# A minibinder at the tryptophan site of a RES domain protein

A tryptophan projected from a helix of the target, a RES domain-containing protein from Pseudomonadota. Near it lay a strand edge, a proline-rich loop and, farther along, an acidic loop. All structures and binding outcomes described here were computed, not measured.

Target sequence: MRFQGQAFRAHDPRWAWDPESGEGARLHGGRFNPCGMPALYLSLTPEGAWAEGQQAFPFKPQPLTICAYQIDCERIVDLRDTAARESAGVSGEDLACAWEEIMARNAVPPTHELARQLIETGVAGILVPSVAPGAPDRAANFVAWRWSRNHPHRIECIDEEGRLAAPEGLSAYLP

Starting 64-residue minibinder: MLKATLSFFGETIDVEIEDGEKKRFEFEVTDPATGEKYRLEAEFYAYKKSVPPIIHVEPVDDED

The predicted pose of the binder on its target:
């Protein structure tokens, strides 16, 4: 399907990195990508983005800035839908697999095999339930394997005032 | 007039904004799973046909 909407990701505004990059996922692997494959992980809610962003800071909650992304992507599969999961040949248990532990055993998570199969059929990304600890009920993620600022898989971080590059972040705009 | 809603840990803000306008909100929320408190500073502005937020979230230590 075509998916149009907003999504969110939390950033440390003091570090100038590419907010539309899939490099971290490419280097380390993720829930739906093996090492070596770029992927962009976004949350459909600011709370979900906060929960995902705090996983990078496991010792103590850190100040983060949550920015919106505009999405307009073709060839998206919504795996929150039971019929779509059945058509893709996956279960809810497969989607919630312990993918990090499976990778640590040098095995292939079922979510990685799912991604490979979907990509081979021309799917650019998916909507899935979040499994992040602390995520709210019905939290969902948007995961992209193909994206750019151009059609047909458009994703753009909205930061028109350059706040992600500012040393003080959002607080620099308070009256 | 454009509209948006922000929900965070059960708190909800409904926003109406005109083109060229910014609106800023500050509020405190509590994560129901951990009991930890956070201060949110949310700024909304018109961008094309939407009202995207930029949200700064920082911890508030209850025992400061």

That tryptophan, W50, initially met binder F8, Y38 and V57, while the binder's fifth strand paired with the target's strand edge. Each round edited the best binder so far, the incumbent, and edits were carried forward only when they displaced it.

## The paired strand and its flanks

Round 1 made R24->I + Y38->L + Y47->T. Binder R24 lay against target L174, near the like charge of R163, and binder Y38 against target W50. Binder Y47 hydrogen-bonded to target E156 and touched I158 and E160. The predicted effect on binding was neutral, and the incumbent stayed. Leucine still reached W50, threonine only grazed E160, and isoleucine found no lasting partner. Relief of charge repulsion may have offset the lost contacts.

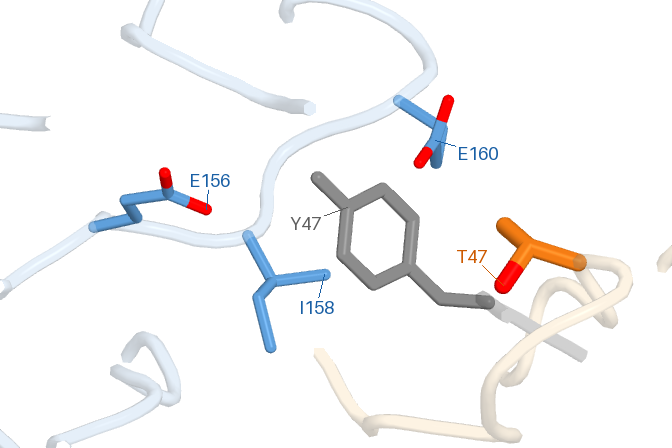
Y47->T, with the old side chain gray, the new one orange, and target E156, I158 and E160 blue. Each close-up shows one of several predicted models, with close polar atoms joined by dashes; the text goes by what most predictions agree on, which may be fewer bonds.

Round 2 made P53->K + I55->G. The proline rested on target F8, while the isoleucine touched target P46 and paired its backbone with I66. The prediction was sharply reduced binding. No reliable pose emerged. Glycine removes the side chain and loosens the backbone, so strand pairing plausibly suffered, although the lysine could have contributed.

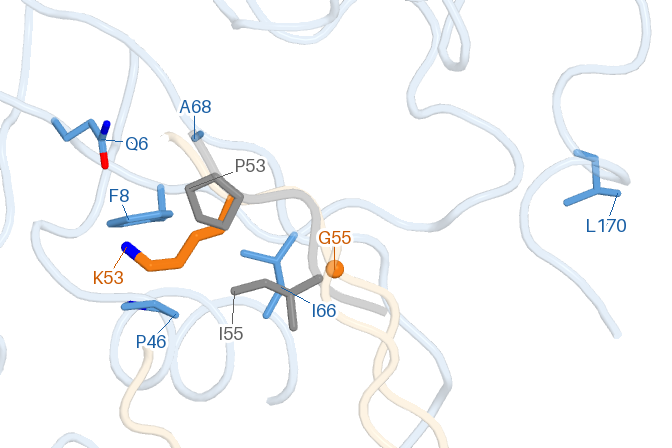
P53->K + I55->G beside target F8, P46 and I66.

Round 3 combined K48->D + I54->W + I55->M. Binder K48 sat near target R154, binder I54 against target T65, C67 and R163, and binder I55 against target P46. For this variant, predicted binding deteriorated. Its placement was uncertain, but exchanging β-branched residues, which favor strands, for longer ones may have unsettled the paired edge.

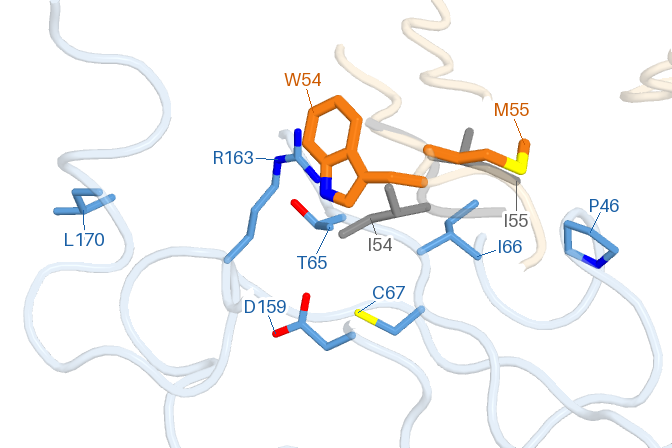
I54->W + I55->M beside target P46, T65, I66, C67 and R163.

Round 4 paired E26->Y + P59->A. The glutamate had no regular partner, whereas the proline nestled against target P61, Q62 and P63. Against the incumbent, the variant lost on predicted affinity. It could not be placed reliably; perhaps the rigid proline ring had helped seat the strand's end.

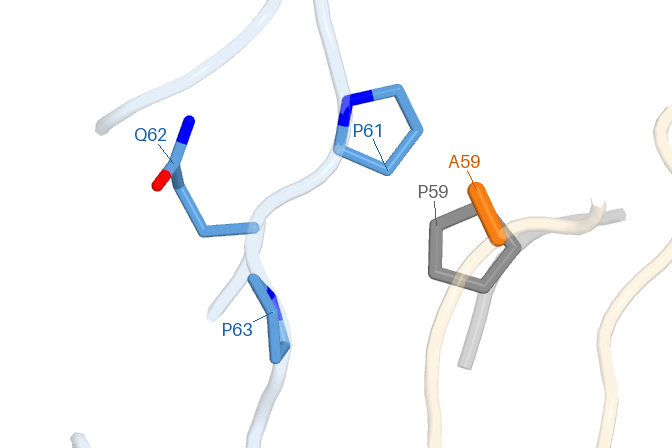
P59->A beside target P61, Q62 and P63.

Round 5 made Y45->R + V51->W + P59->G, replacing the same proline, a tyrosine that skimmed target I158 through E160, and a valine that brushed target Q6. Relative to the incumbent, the edits greatly lowered modelled affinity. With no dependable pose, the cause remained open, though loss of the proline was again a candidate.

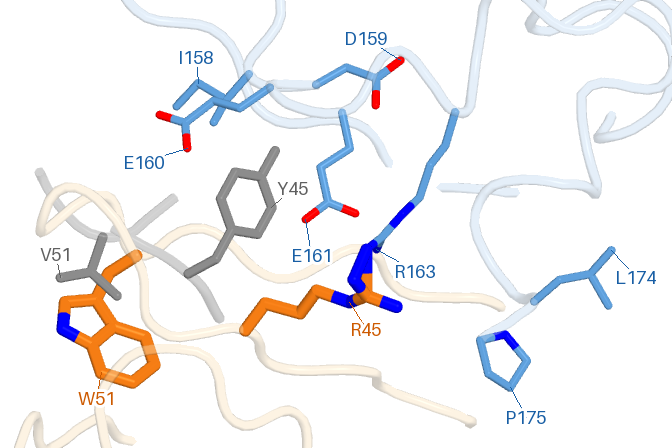
Y45->R + V51->W with target I158, D159, E160, E161 and R163.

## The helix face and neighboring loops

Round 6 made S7->K + F9->A + I55->A. Binder S7 grazed target P46 and E47, binder F9 touched E47 and formed a backbone hydrogen bond to it, and binder I55 covered P46. The computed effect on binding was strongly detrimental. No clear arrangement emerged, but the alanines probably left too little nonpolar surface against the helix.

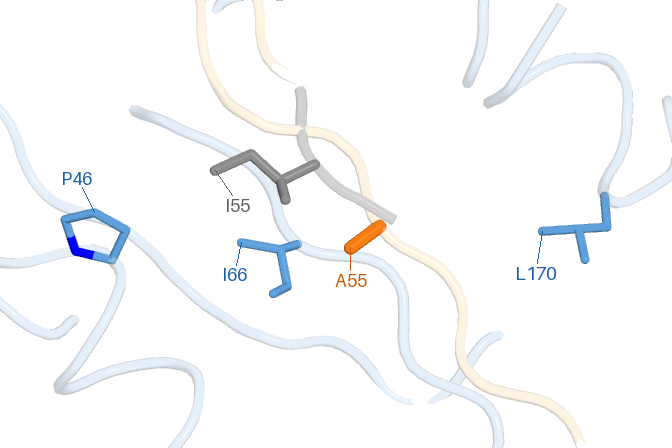
I55->A beside target P46, I66 and L170.

Round 7 introduced L6->Y + K22->L + D31->H. The leucine touched target P46, the lysine formed a salt bridge with target E161 close to the positive R163, and the aspartate had no stable contact. The prediction was enhanced binding, and the variant became the incumbent. Binder Y6 kept P46, reached target F8 and hydrogen-bonded to target Q6. Binder H31 met target W50, while binder L22 merely brushed R163. Added ring packing and reduced repulsion could each have helped.

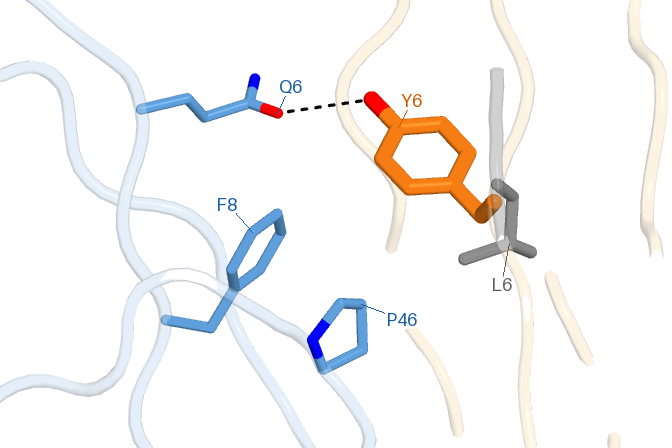
L6->Y beside target Q6, F8 and P46.

Round 8 made F9->W + D19->P. The phenylalanine now touched target E47 and W50; the aspartate had no lasting partner. For this variant, predicted binding improved greatly, and both edits were kept. The binder shifted, setting its W9 against target W50, Q54, P61 and G134, while its S7 took over the backbone hydrogen bond to E47. The larger indole plausibly bridged the helix and adjacent loops. Binder P19 stayed out of contact, though an effect through the fold could not be excluded.

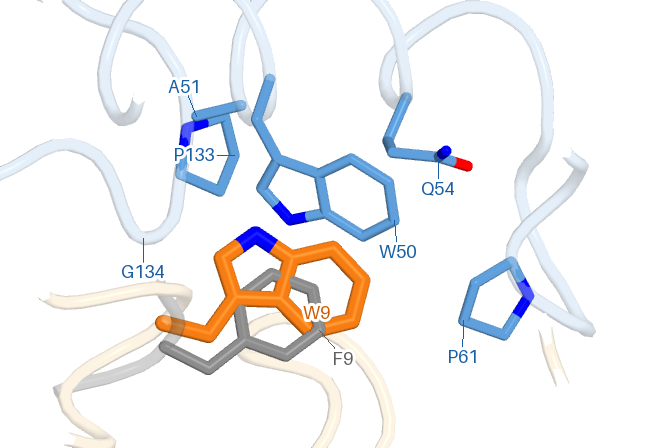
F9->W among target W50, Q54, P61 and G134, with the old binder laid onto the new pose.

Round 9 made A4->D + E28->V + Y38->F. Only the tyrosine had steady contacts, now with target K60 and P61. Against the incumbent, the variant lost heavily on predicted affinity. The pose moved, binder F38 met target W50 and P61, and binder Y6 and S7 lost their helix contacts. Binder D4 and V28 made no lasting contact, but aspartate, a poor strand former, may have disturbed the sheet.

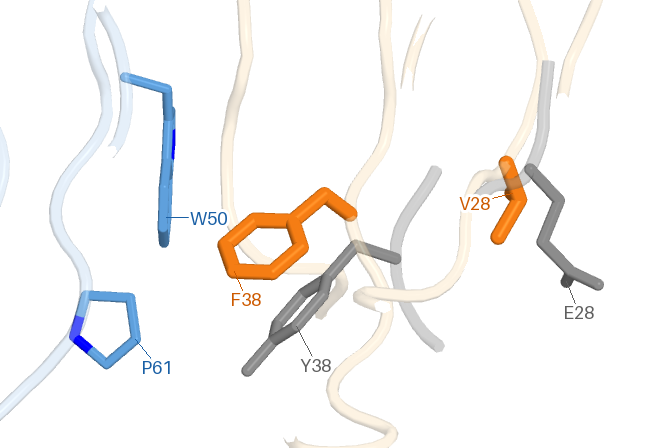
Y38->F + E28->V with target W50 and P61, the old binder laid onto the new pose.

## Where the strand met the tryptophan

Round 10 paired L2->I + V57->I. The leucine lay outside the interface; the valine touched target W50 and paired its backbone with L64. With the incumbent as baseline, the edits lowered computed affinity steeply. Binder I57 kept those contacts and added packing on L64, but the pose shifted and binder Y6 and S7 lost their helix contacts. The local contacts did not explain so large a loss.

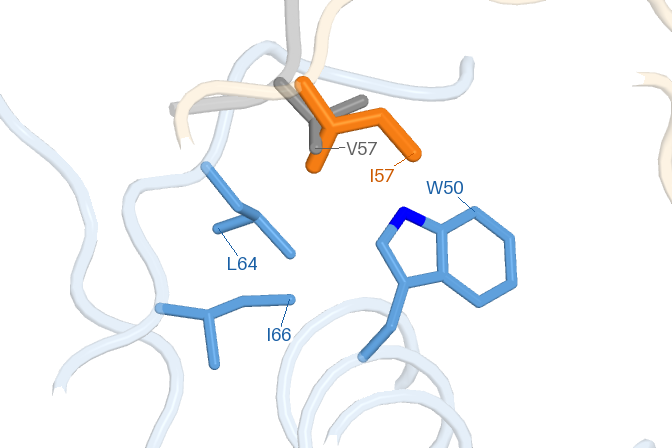
V57->I beside target W50, L64 and I66.

Round 11 made Y45->F + P52->A + V57->I, replacing that valine again. The tyrosine hydrogen-bonded to target E161 and touched R163 and L174; the proline rested on target Q6, F8 and A68. The predicted effect on binding was detrimental. In a shifted pose, binder F45 met target I158 and E160, binder A52 also met I158, and binder I57 behaved as before. Losing the hydroxyl or the proline's fit may have released this flank.

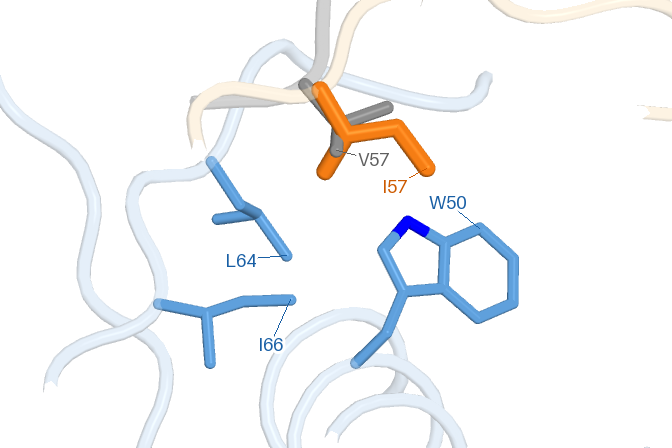
V57->I with target W50, L64 and I66.

Round 12 combined S7->N + Y38->F + V57->I. The serine made a backbone hydrogen bond to target E47, the tyrosine touched target K60 and P61, and the valine lay against W50. The prediction was enhanced binding, making this the incumbent. Each replacement preserved those contacts, while binder F8 gained target P46 and binder Y47 gained packing on target D159. Since Y38->F and V57->I had also appeared in losing variants, their value probably depended on the accompanying edits and on the pose holding.

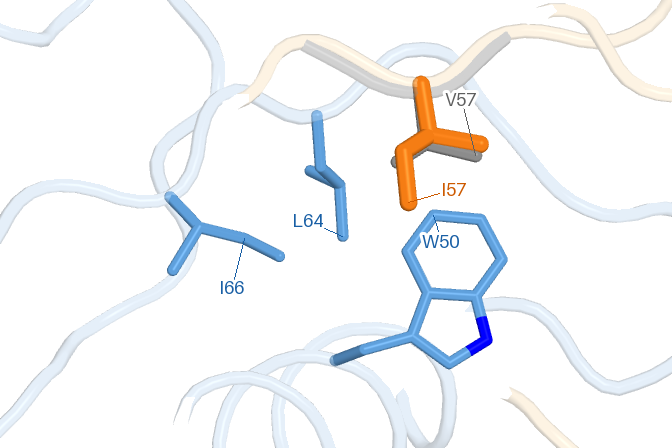
V57->I near target W50, L64 and I66.

## The acidic loop

Round 13 made H31->K + Y45->F + Y47->V. The histidine touched target P61, and the tyrosines hydrogen-bonded to target E161 and D159, respectively. For this variant, modelled binding deteriorated. Binder K31 bonded to the backbone of target F57, P58 and F59, but binder F45 only touched target R163 and L174, and binder V47 lost contact. The acidic loop seemingly preferred hydroxyl donors in this pose, although Y47 had appeared dispensable in the starting one.

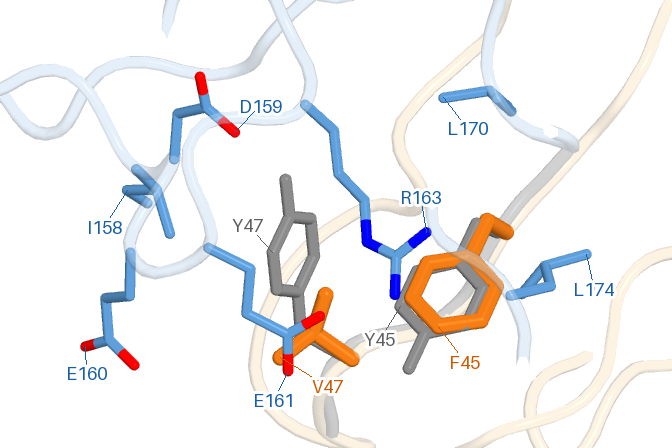
Y45->F + Y47->V beside target D159, E160, E161, R163 and L174.

Round 14 made A4->D + R39->P + Y47->R. Only the tyrosine engaged the target, along D159 through E161. Against the incumbent, the variant lost on predicted affinity. Binder R47 touched target I158 and bonded to its backbone, forming no salt bridge with the nearby acids. The aspartate and proline, both out of contact, may also have weakened their strands.

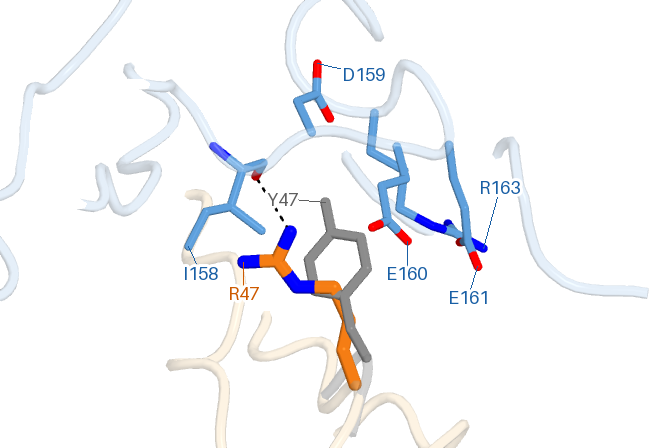
Y47->R beside target I158, D159, E160 and E161.

## The nonpolar center and its rim

Round 15 made E36->D + I55->L + D61->V. The glutamate grazed target F59, the isoleucine fitted against target P46 and I66, and the aspartate formed a salt bridge with target K60. Relative to the incumbent, the edits lowered expected affinity. Binder L55 kept the backbone pairing but lost the side-chain packing, and binder D36 and V61 had no lasting partners. A new salt bridge from binder K49 to target E160 apparently did not compensate.

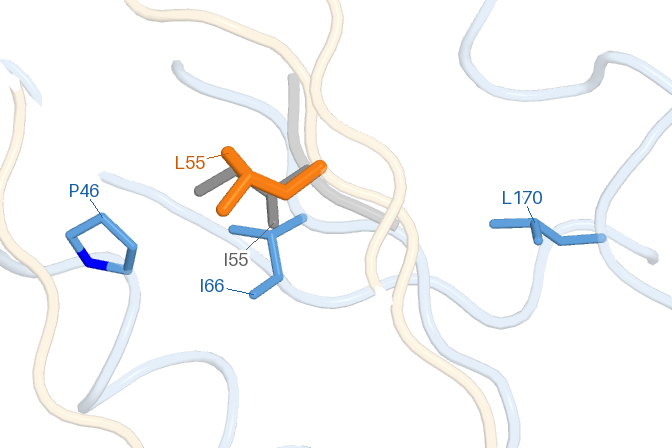
I55->L beside target P46, I66 and L170.

Round 16 made D14->N + A33->I + L40->M. Only the leucine had steady contacts, with target W50 and P61. The predicted effect on binding was neutral, and the incumbent stayed. Binder I33 reached target P133, while binder M40 kept P61 but lost W50, so gain and loss may have cancelled.

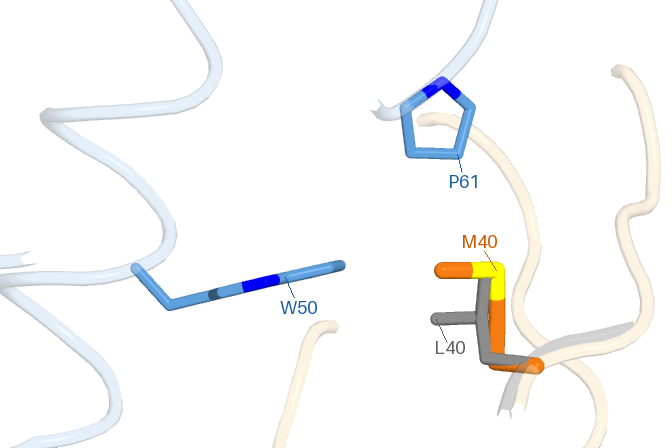
L40->M beside target W50 and P61.

## The whole interface

The best design came from round 12 and was predicted to bind far better than the start. It carried L6->Y + S7->N + F9->W + D19->P + K22->L + D31->H + Y38->F + V57->I.

Final sequence: MLKATYNFWGETIDVEIEPGELKRFEFEVTHPATGEKFRLEAEFYAYKKSVPPIIHIEPVDDED

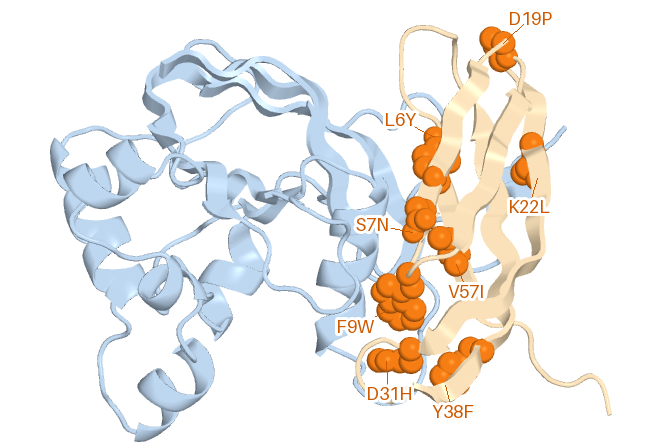
The final complex, with the target pale blue, the binder pale orange and side chains that differ from the start as orange spheres.

The predictions favored aromatic binder residues at positions 6, 8 and 9 against the target helix, especially tryptophan at 9 beside target W50. They favored a β-branched strand, binder I54, I55 and I57, along target L64 through I66, followed by proline at 59. Rings at binder 31 and 38 covered target P61, leucine at 22 met target L170 and L174, and tyrosines at 45 and 47 supplied hydrogen bonds to the acidic loop.

The predictions disfavored variants that replaced binder I55 or P59, removed those tyrosine hydroxyls in the later pose, or put aspartate at 4 or proline at 39 within the sheet. Because every round combined edits, these preferences were inferences about side chains acting together.